Q: The target is Rv0034, an uncharacterized protein from Mycobacterium tuberculosis: MTDDADLDLVRRTFAAFARGDLAELTQCFAPDVEQFVPGKHALAGVFRGVDNVVACLGDTAAAADGTMTVTLEDVLSNTDGQVIAVYRLRASRAGKVLDQREAILVTVAGGRITRLSEFYADPAATESFWA

The starting design is an antibody Fv: VH: QVQLVQSGAEVKKPGASVKVSCKAFGYTFTDSTIHWVRQAPGQGLEWVGWIIVLAGITNYAQKFQGRVTMTRDTSISTAYMELSRLRSDDTAVYYCARTKRGEPSKIIWGQGTMVTVSS VL: DIQMTQSPSSVSASVGDRVTIACRASESVVSILNWYQQRPGKAPQLLIYAASNLASGVPSRFSGSGSGTDFTLTINSLQPEDFATYYCQQRLLPPLTFGGGTKLEIK

Structure prediction before any mutation:
């Protein structure tokens, strides 16, 4: 049973991202955090370490010219320190629009996020948007 | 060996444009981000912007927005920076630098290109 | 934009000296800060990434420390090849701003 602290950590993380507070975001991550961004697009990859993960999040936001919004819809947990965040991502660039529901599987240990794995309702739309 | 080789020095008049090239050798060009950084004579380094090579996605410092265009040609592993409506205070050495996402220690610099803007 | 302030702007020192260069960010950059060395007439070269990690091939006499807004580059036992200009750069948020530089001159 994941306690309310894990859910609150993930909510805090999303709130920090929504207001562009990357310093607060960094405090939510373990130093050795890993992020898995699926796909073949320019921003996809596996990023290791808090500095890399935060810089990659910053690059992604910058790549959308400040149009990216992330609206948290729900946060759910299991008994194994795993949390699913369901959210809607909106962004525009180069005449393209991305507007879809996404999820992130979050692993929490020691009061910090250790893994982030992204899932998209429409992976093809994500590929096209970052092409 | 990994390197970035830039085009030669340019002399321009105010109001003209300049296009500087940056050719990559010895690594997979499409895996990288190319940054452009300038240095006026006797001054410090100033970040101009970056281009994420695979998709051509750019981000420019606000002071250059509207005057700078960064592009690339992946068939010849070359990045470009074009600066328009040149002013005398654009006189600088323009460097390209390569980074790779997720590899913060892997930064390679080009040799620099002197751009002189004078009447 | 995050502004980066370096001090001092120049320092005179002798071979064998210990030199400390400071860099301050206008808002927290956490530890996402690089240090570069630039020798006269040359492109910058990475010395330190993520505030404290030495880049490949950089001598152990160089060290970096700090987090948040205040950062330090230390050179122990200065060598003749260390007389150069040093820049910090934050890499948290574009524009990826540099400090104004610190010129290290031989006394």
């Amino acid at each position: 049973m994941t306690d309310d602290a894990d859910l609150d950590l993930v909510r805090r993380t999303f709130a920090a991202f929504a207001r562009g507070d990357l310093a607060e975001l960094t405090q939510c991550f373990a130093p050795d955090v890993e992020q898995f961004v699926p796909g073949k697009h320019a921003l996809a990859g596996v990023f290791r370490g808090v500095d890399n993960v935060v810089a990659c999040l910053g690059d992604t936001a910058a790549a959308a010219d400040g149009t990216m919004t992330v609206t948290l819809e729900d946060v759910l947990s299991n008994t194994d320190g795993q949390v699913i965040a369901v959210y809607r991502l909106r962004a525009s660039r180069a005449g393209k629009v991305l507007d879809q529901r996404e999820a992130i599987l979050v692993t929490v240990a020691g009061g910090r996020i250790t893994r982030l794995s992204e899932f998209y309702a429409d992976p093809a739309a994500t590929e096209s948007f970052w092409a | 060996q990994v390197q970035l080789v830039q085009s030669g020095a340019e002399v321009k008049k105010p109001g003209a444009s300049v296009k500087v090239s940056c050719k990559a050798f010895g690594y997979t060009f499409t895996d990288s981000t190319i940054h452009w950084v300038r240095q006026a004579p006797g001054q410090g380094l100033e970040w101009v912007g970056w281009i994420i090579v695979l998709a051509g996605i750019t981000n420019y410092a606000q002071k250059f927005q509207g005057r700078v265009t960064m592009t690339r040609d992946t068939s010849i592993s070359t990045a470009y920076m074009e600066l328009s409506r040149l002013r005398s205070d654009d006189t600088a050495v323009y460097y390209c630098a390569r980074t790779k996402r997720g590899e913060p220690s892997k930064i390679i610099w080009g040799q620099g290109t002197m751009v002189t803007v004078s009447s | 934009d995050i502004q980066m302030t370096q001090s001092p702007s120049s320092v005179s020192a002798s071979v064998g000296d210990r030199v400390t260069i400071a860099c301050r960010a206008s808002e927290s950059v956490v530890s996402i800060l690089n240090w570069y060395q630039q020798r006269p007439g040359k492109a910058p070269q990475l010395l330190i990434y993520a505030a404290s990690n030495l880049a490949s091939g950089v001598p152990s006499r160089f060290s970096g420390s700090g987090s948040g807004t205040d950062f330090t580059l230390t050179i122990n036992s200065l060598q003749p090849e260390d007389f150069a200009t040093y820049y910090c750069q934050q890499r948290l948020l574009p524009p990826l701003t540099f400090g104004g530089g610190t010129k290290l001159e031989i006394k």

How does it sit on the target?

A: Structures and binding changes here are computed, not measured, and reflect how a prediction model rates each variant's interface. Numbering is sequential along the heavy chain (HC), light chain (LC) and target.

The site is largely helical. In CDR-H2, HC W50, I57 and N59 gather around target A62 and A63. In CDR-H3, HC R101 lies against target L43 and F47 and forms a salt bridge with target D59. CDR-L1 and CDR-L3 cover a patch that includes target L22, A23, T26, D51 and V54.

Q: LC I32 rests on target D51 and V54. What does I32E do?

A: Predicted affinity decreases sharply, and the model finds no reliable pose. Glutamate probably sacrifices nonpolar contact while placing a negative charge beside target D51.

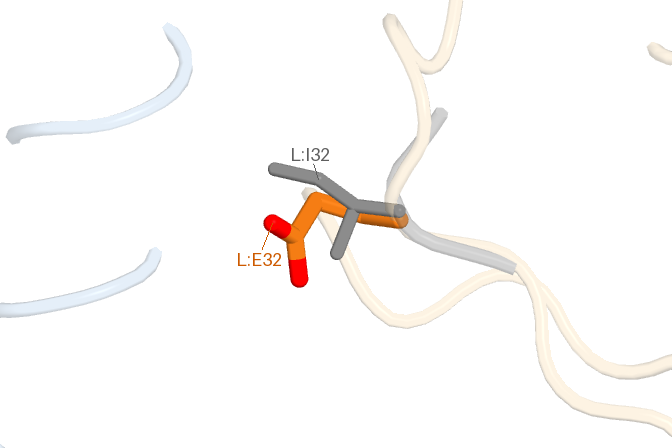
LC I32E, with the old binder overlaid on the new pose, the old side chain gray and the new orange; target residues, otherwise blue, are too distant to appear. These views use one predicted model apiece and draw its polar contacts as dashes; the text goes by what most predictions agree on, which may be fewer bonds.

Q: LC S28, in CDR-L1, grazes target A23. What about S28V?

A: It is predicted to be harmless, with no gain. Valine settles against target A23, but LC S31 loses its hydrogen bond to target D51, perhaps an even trade. The starting design remains the template.

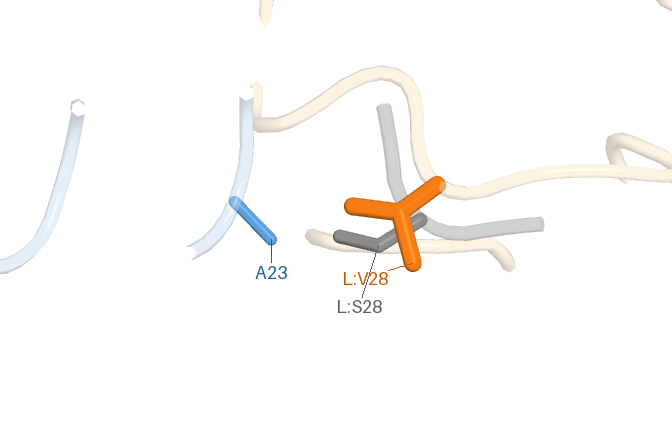
LC S28V beside target A23.

Q: HC N59 hydrogen-bonds to the backbone of target A62. How does N59L fare?

A: This mutant is expected to be a weaker binder. Leucine touches target A62 but its side chain cannot hydrogen-bond, a likely cause. Packing also shifts, with HC W50 losing target A63 and LC P94 losing target A62.

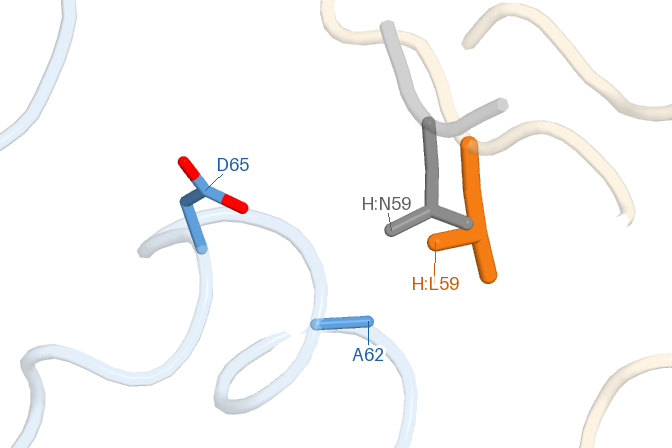
HC N59L with target A62 and D65.

Q: Back at LC I32, against target D51 and V54, what happens with I32Y?

A: Predicted affinity is far lower, with no trustworthy pose. The ring may be too bulky for the space against this helix.

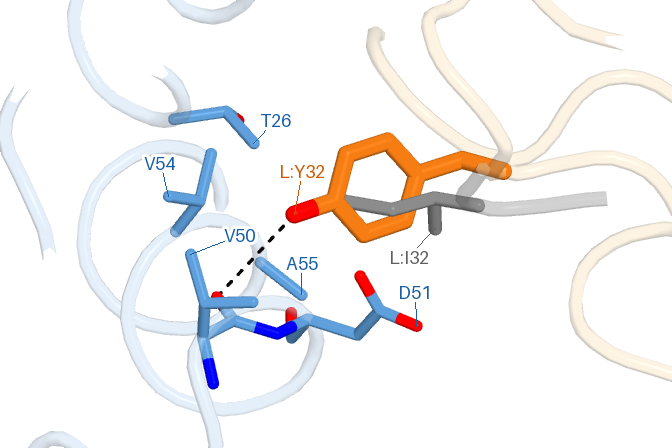
LC I32Y with target T26, D51, V54 and A55.

Q: HC A55, in CDR-H2, contacts target A131. And A55Y?

A: The mutant is much less likely to bind, by the model. Its placement is uncertain, so crowding where only a methyl group sat is just a plausible explanation.

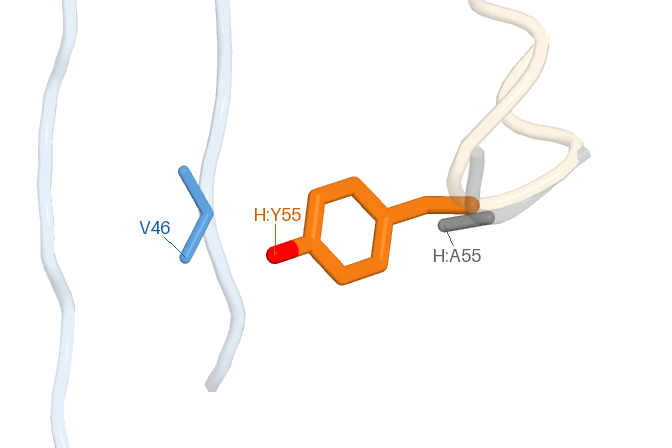
HC A55Y near target V46, with the old binder overlaid on the new pose.

Q: Its neighbor HC L54 leans on target A42. What does L54K do?

A: Predicted affinity increases, and this mutant becomes the template. Lysine keeps the contact with target A42 and adds a hydrogen bond to the backbone of target K40. Its carbon stem seems to stand in for leucine while its amine engages the target loop.

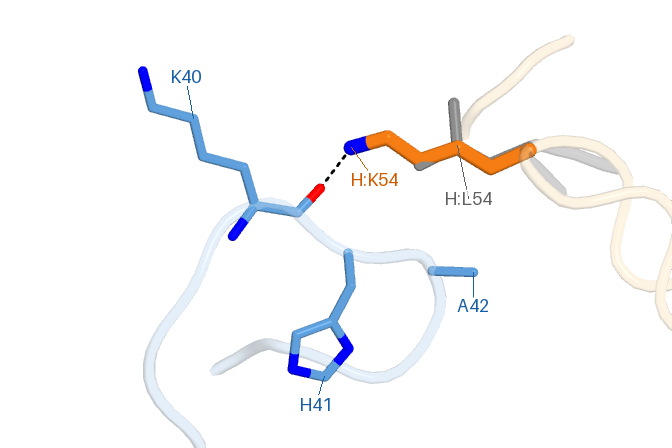
HC L54K with target K40, H41 and A42.

Q: What if LC I32, on target D51 and V54, is shortened by I32V?

A: Predicted affinity is slightly higher, so the template takes this replacement too. Valine still touches target D51, while LC L92 now reaches target V54. Removing one carbon may let the two loops share the surface a little better.

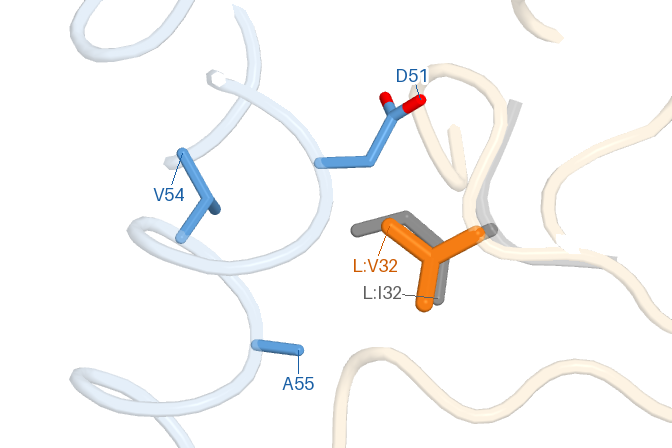
LC I32V with target D51, V54 and A55.

Q: HC P104, in CDR-H3, now only brushes target N52. How about P104L?

A: It is predicted to be helpful and joins the template. Leucine lies against target D51, and its backbone hydrogen-bonds to target N52. Replacing proline frees a backbone NH and relaxes the loop's geometry, which may contribute. Elsewhere, LC A50 meets target D51, and HC R101 trades its salt bridge for a hydrogen bond to target T60.

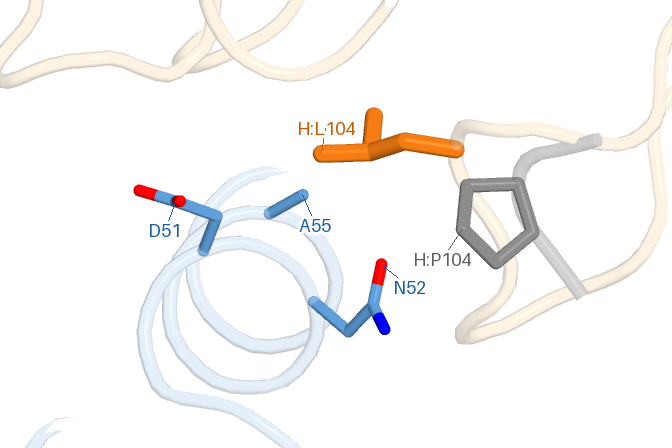
HC P104L with target D51, N52 and A55.

Q: LC S31 hydrogen-bonds to target D51. What comes of S31K?

A: Predicted affinity is about the same, and the template keeps serine. Despite their opposite charges, lysine hardly reaches target D51. Gains elsewhere, including a hydrogen bond from HC R101 to the backbone of target C56, may compensate.

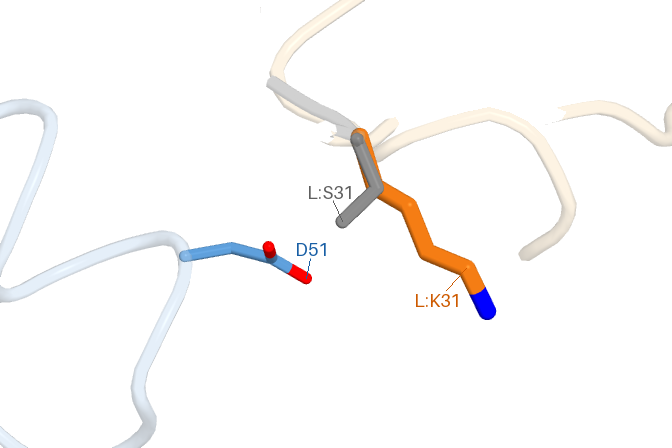
LC S31K beside target D51.

Q: HC L104 has its contact with target D51 and its backbone bond to target N52. What does L104M change?

A: Predicted affinity decreases slightly. Methionine retains the contact but not the bond, and LC A50 parts from target D51. An unbranched, flexible side chain may seat the loop less well.

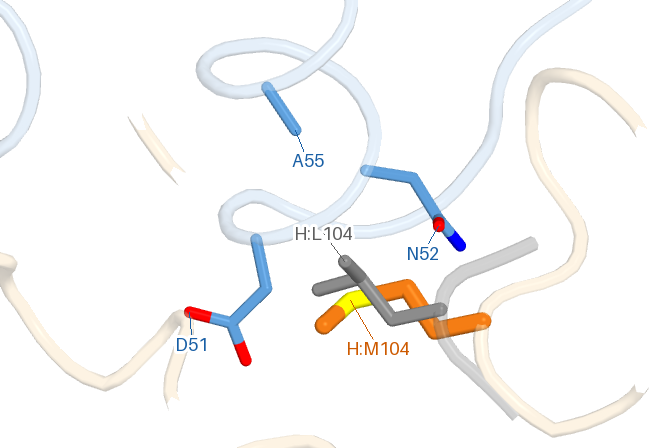
HC L104M with target D51, N52 and A55.

Q: LC V32 touches target D51. What about V32L?

A: The replacement is predicted to be neutral, so valine stays. Leucine spreads over target D51, V54 and A55, but HC G102 and L104 lose their backbone bonds to target N52. The extra packing and lost bonds may cancel.

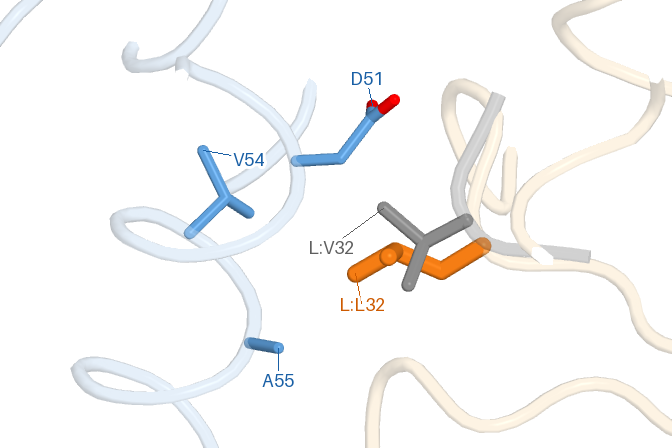
LC V32L with target D51, V54 and A55.

Q: LC L93, in CDR-L3, currently rests on target G58. How does L93T fare?

A: Predicted affinity hardly moves, leaving the template unchanged. Threonine only skims target L22 and G58, suggesting that close packing here contributes little.

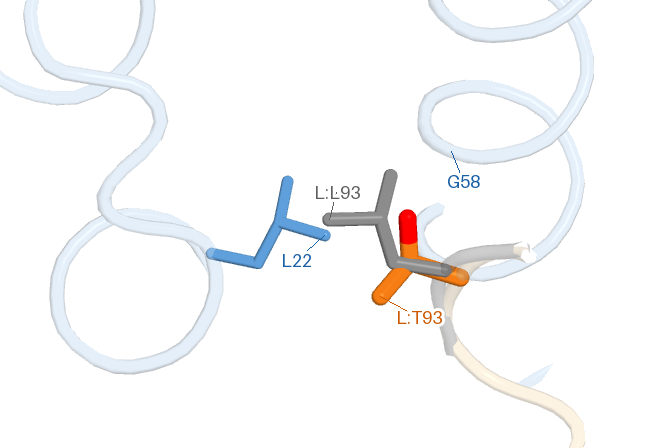
LC L93T with target L22 and G58.

Q: Next door, LC L92 sits against target L22 and V54. And L92H?

A: This is predicted to be very harmful, and no dependable pose emerges. A polar ring probably suits those two hydrophobic side chains poorly.

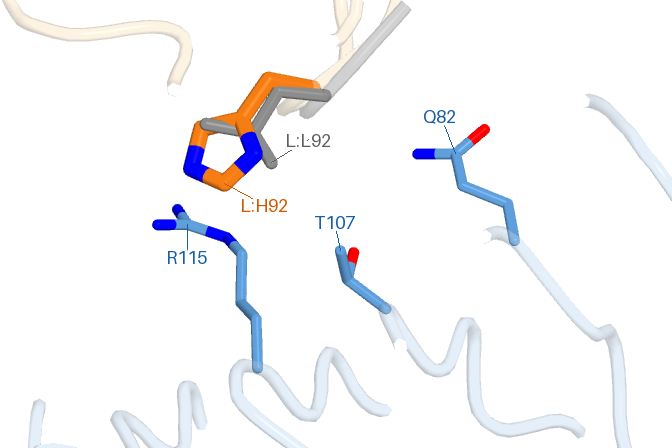
LC L92H with target Q82, T107 and R115, the old binder overlaid on the new pose.

Q: LC P94, in the same loop, contacts target A62. What does P94A do?

A: By the model, the mutant is about as likely to bind, and proline stays. Alanine makes only a glancing contact with target A62, so the ring appears dispensable.

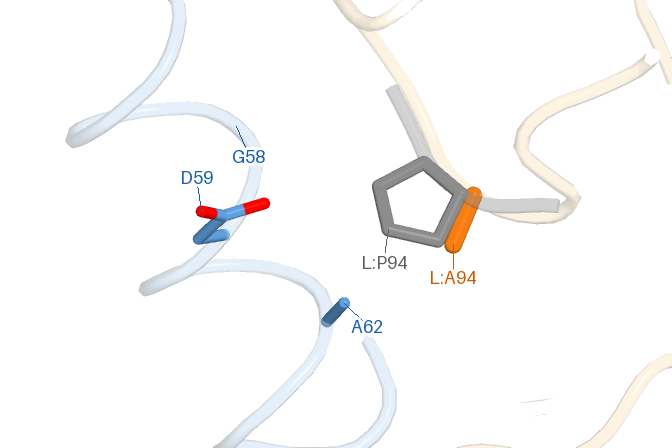
LC P94A with target G58, D59 and A62.

Q: Returning to HC L104, against target D51 and bonded to target N52, what about L104H?

A: Predicted affinity is lower. Histidine touches both residues and hydrogen-bonds to target D51, but the backbone bond disappears, as do the bonds from LC S31 to target D51 and HC R101 to target T60. Fitting the ring may disturb more than it adds.

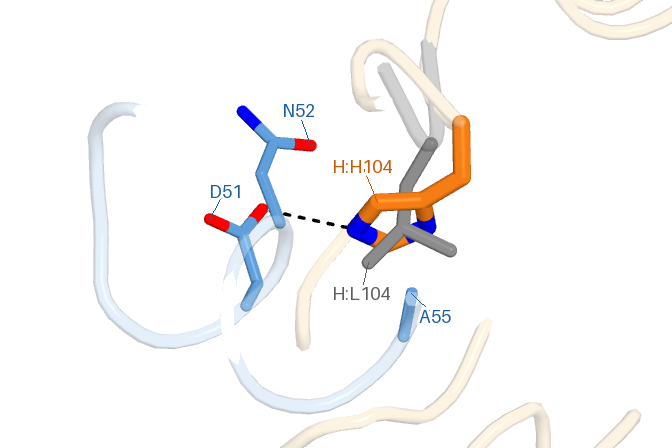
HC L104H with target D51, N52 and A55.

Q: And HC L104Y, starting from those same leucine contacts?

A: It is expected to be a weaker binder than the template. Tyrosine lies on target A55 and hydrogen-bonds to target D59, giving up leucine's contacts, while LC S31 and A50 both lose target D51. Again, a ring seems to unsettle this part of the interface.

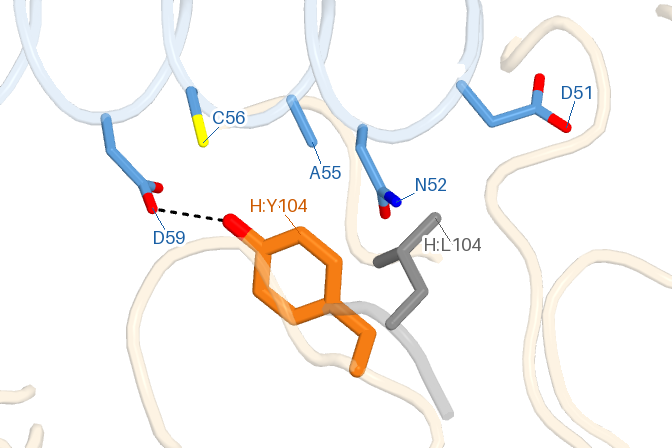
HC L104Y with target D51, N52, A55 and D59.

Q: Which design comes out best overall?

A: The template carrying HC L54K/P104L and LC I32V: VH: QVQLVQSGAEVKKPGASVKVSCKAFGYTFTDSTIHWVRQAPGQGLEWVGWIIVKAGITNYAQKFQGRVTMTRDTSISTAYMELSRLRSDDTAVYYCARTKRGELSKIIWGQGTMVTVSS VL: DIQMTQSPSSVSASVGDRVTIACRASESVVSVLNWYQQRPGKAPQLLIYAASNLASGVPSRFSGSGSGTDFTLTINSLQPEDFATYYCQQRLLPPLTFGGGTKLEIK

Its predicted affinity is far higher than the starting design's, and its interface is modelled with confidence.

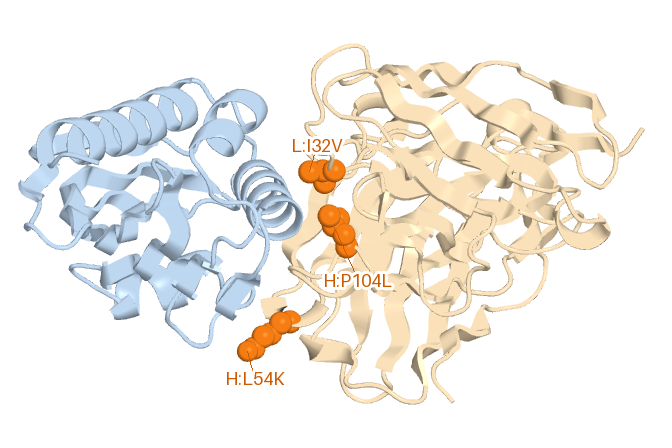
The whole final complex, target pale blue and binder pale orange, with HC K54, HC L104 and LC V32 as orange spheres.

Q: What does this target want from a binder?

A: The predictions favor medium-sized aliphatic side chains around target L22 and D51 to V54: valine or leucine at LC 32, and leucine at LC 92 and HC 104. They also favor hydrogen bonds to the target backbone from lysine at HC 54 and asparagine at HC 59, with a small residue at HC 55. HC W50, I57 and R101 make broad modelled contacts, though no replacement tests them. LC 28, 31, 93 and 94 tolerate the replacements examined.

The predictions argue against an acid or a large ring at LC 32, histidine at LC 92, bulk at HC 55, leucine at HC 59, and proline or aromatic rings at HC 104, even when a ring brings a new hydrogen bond.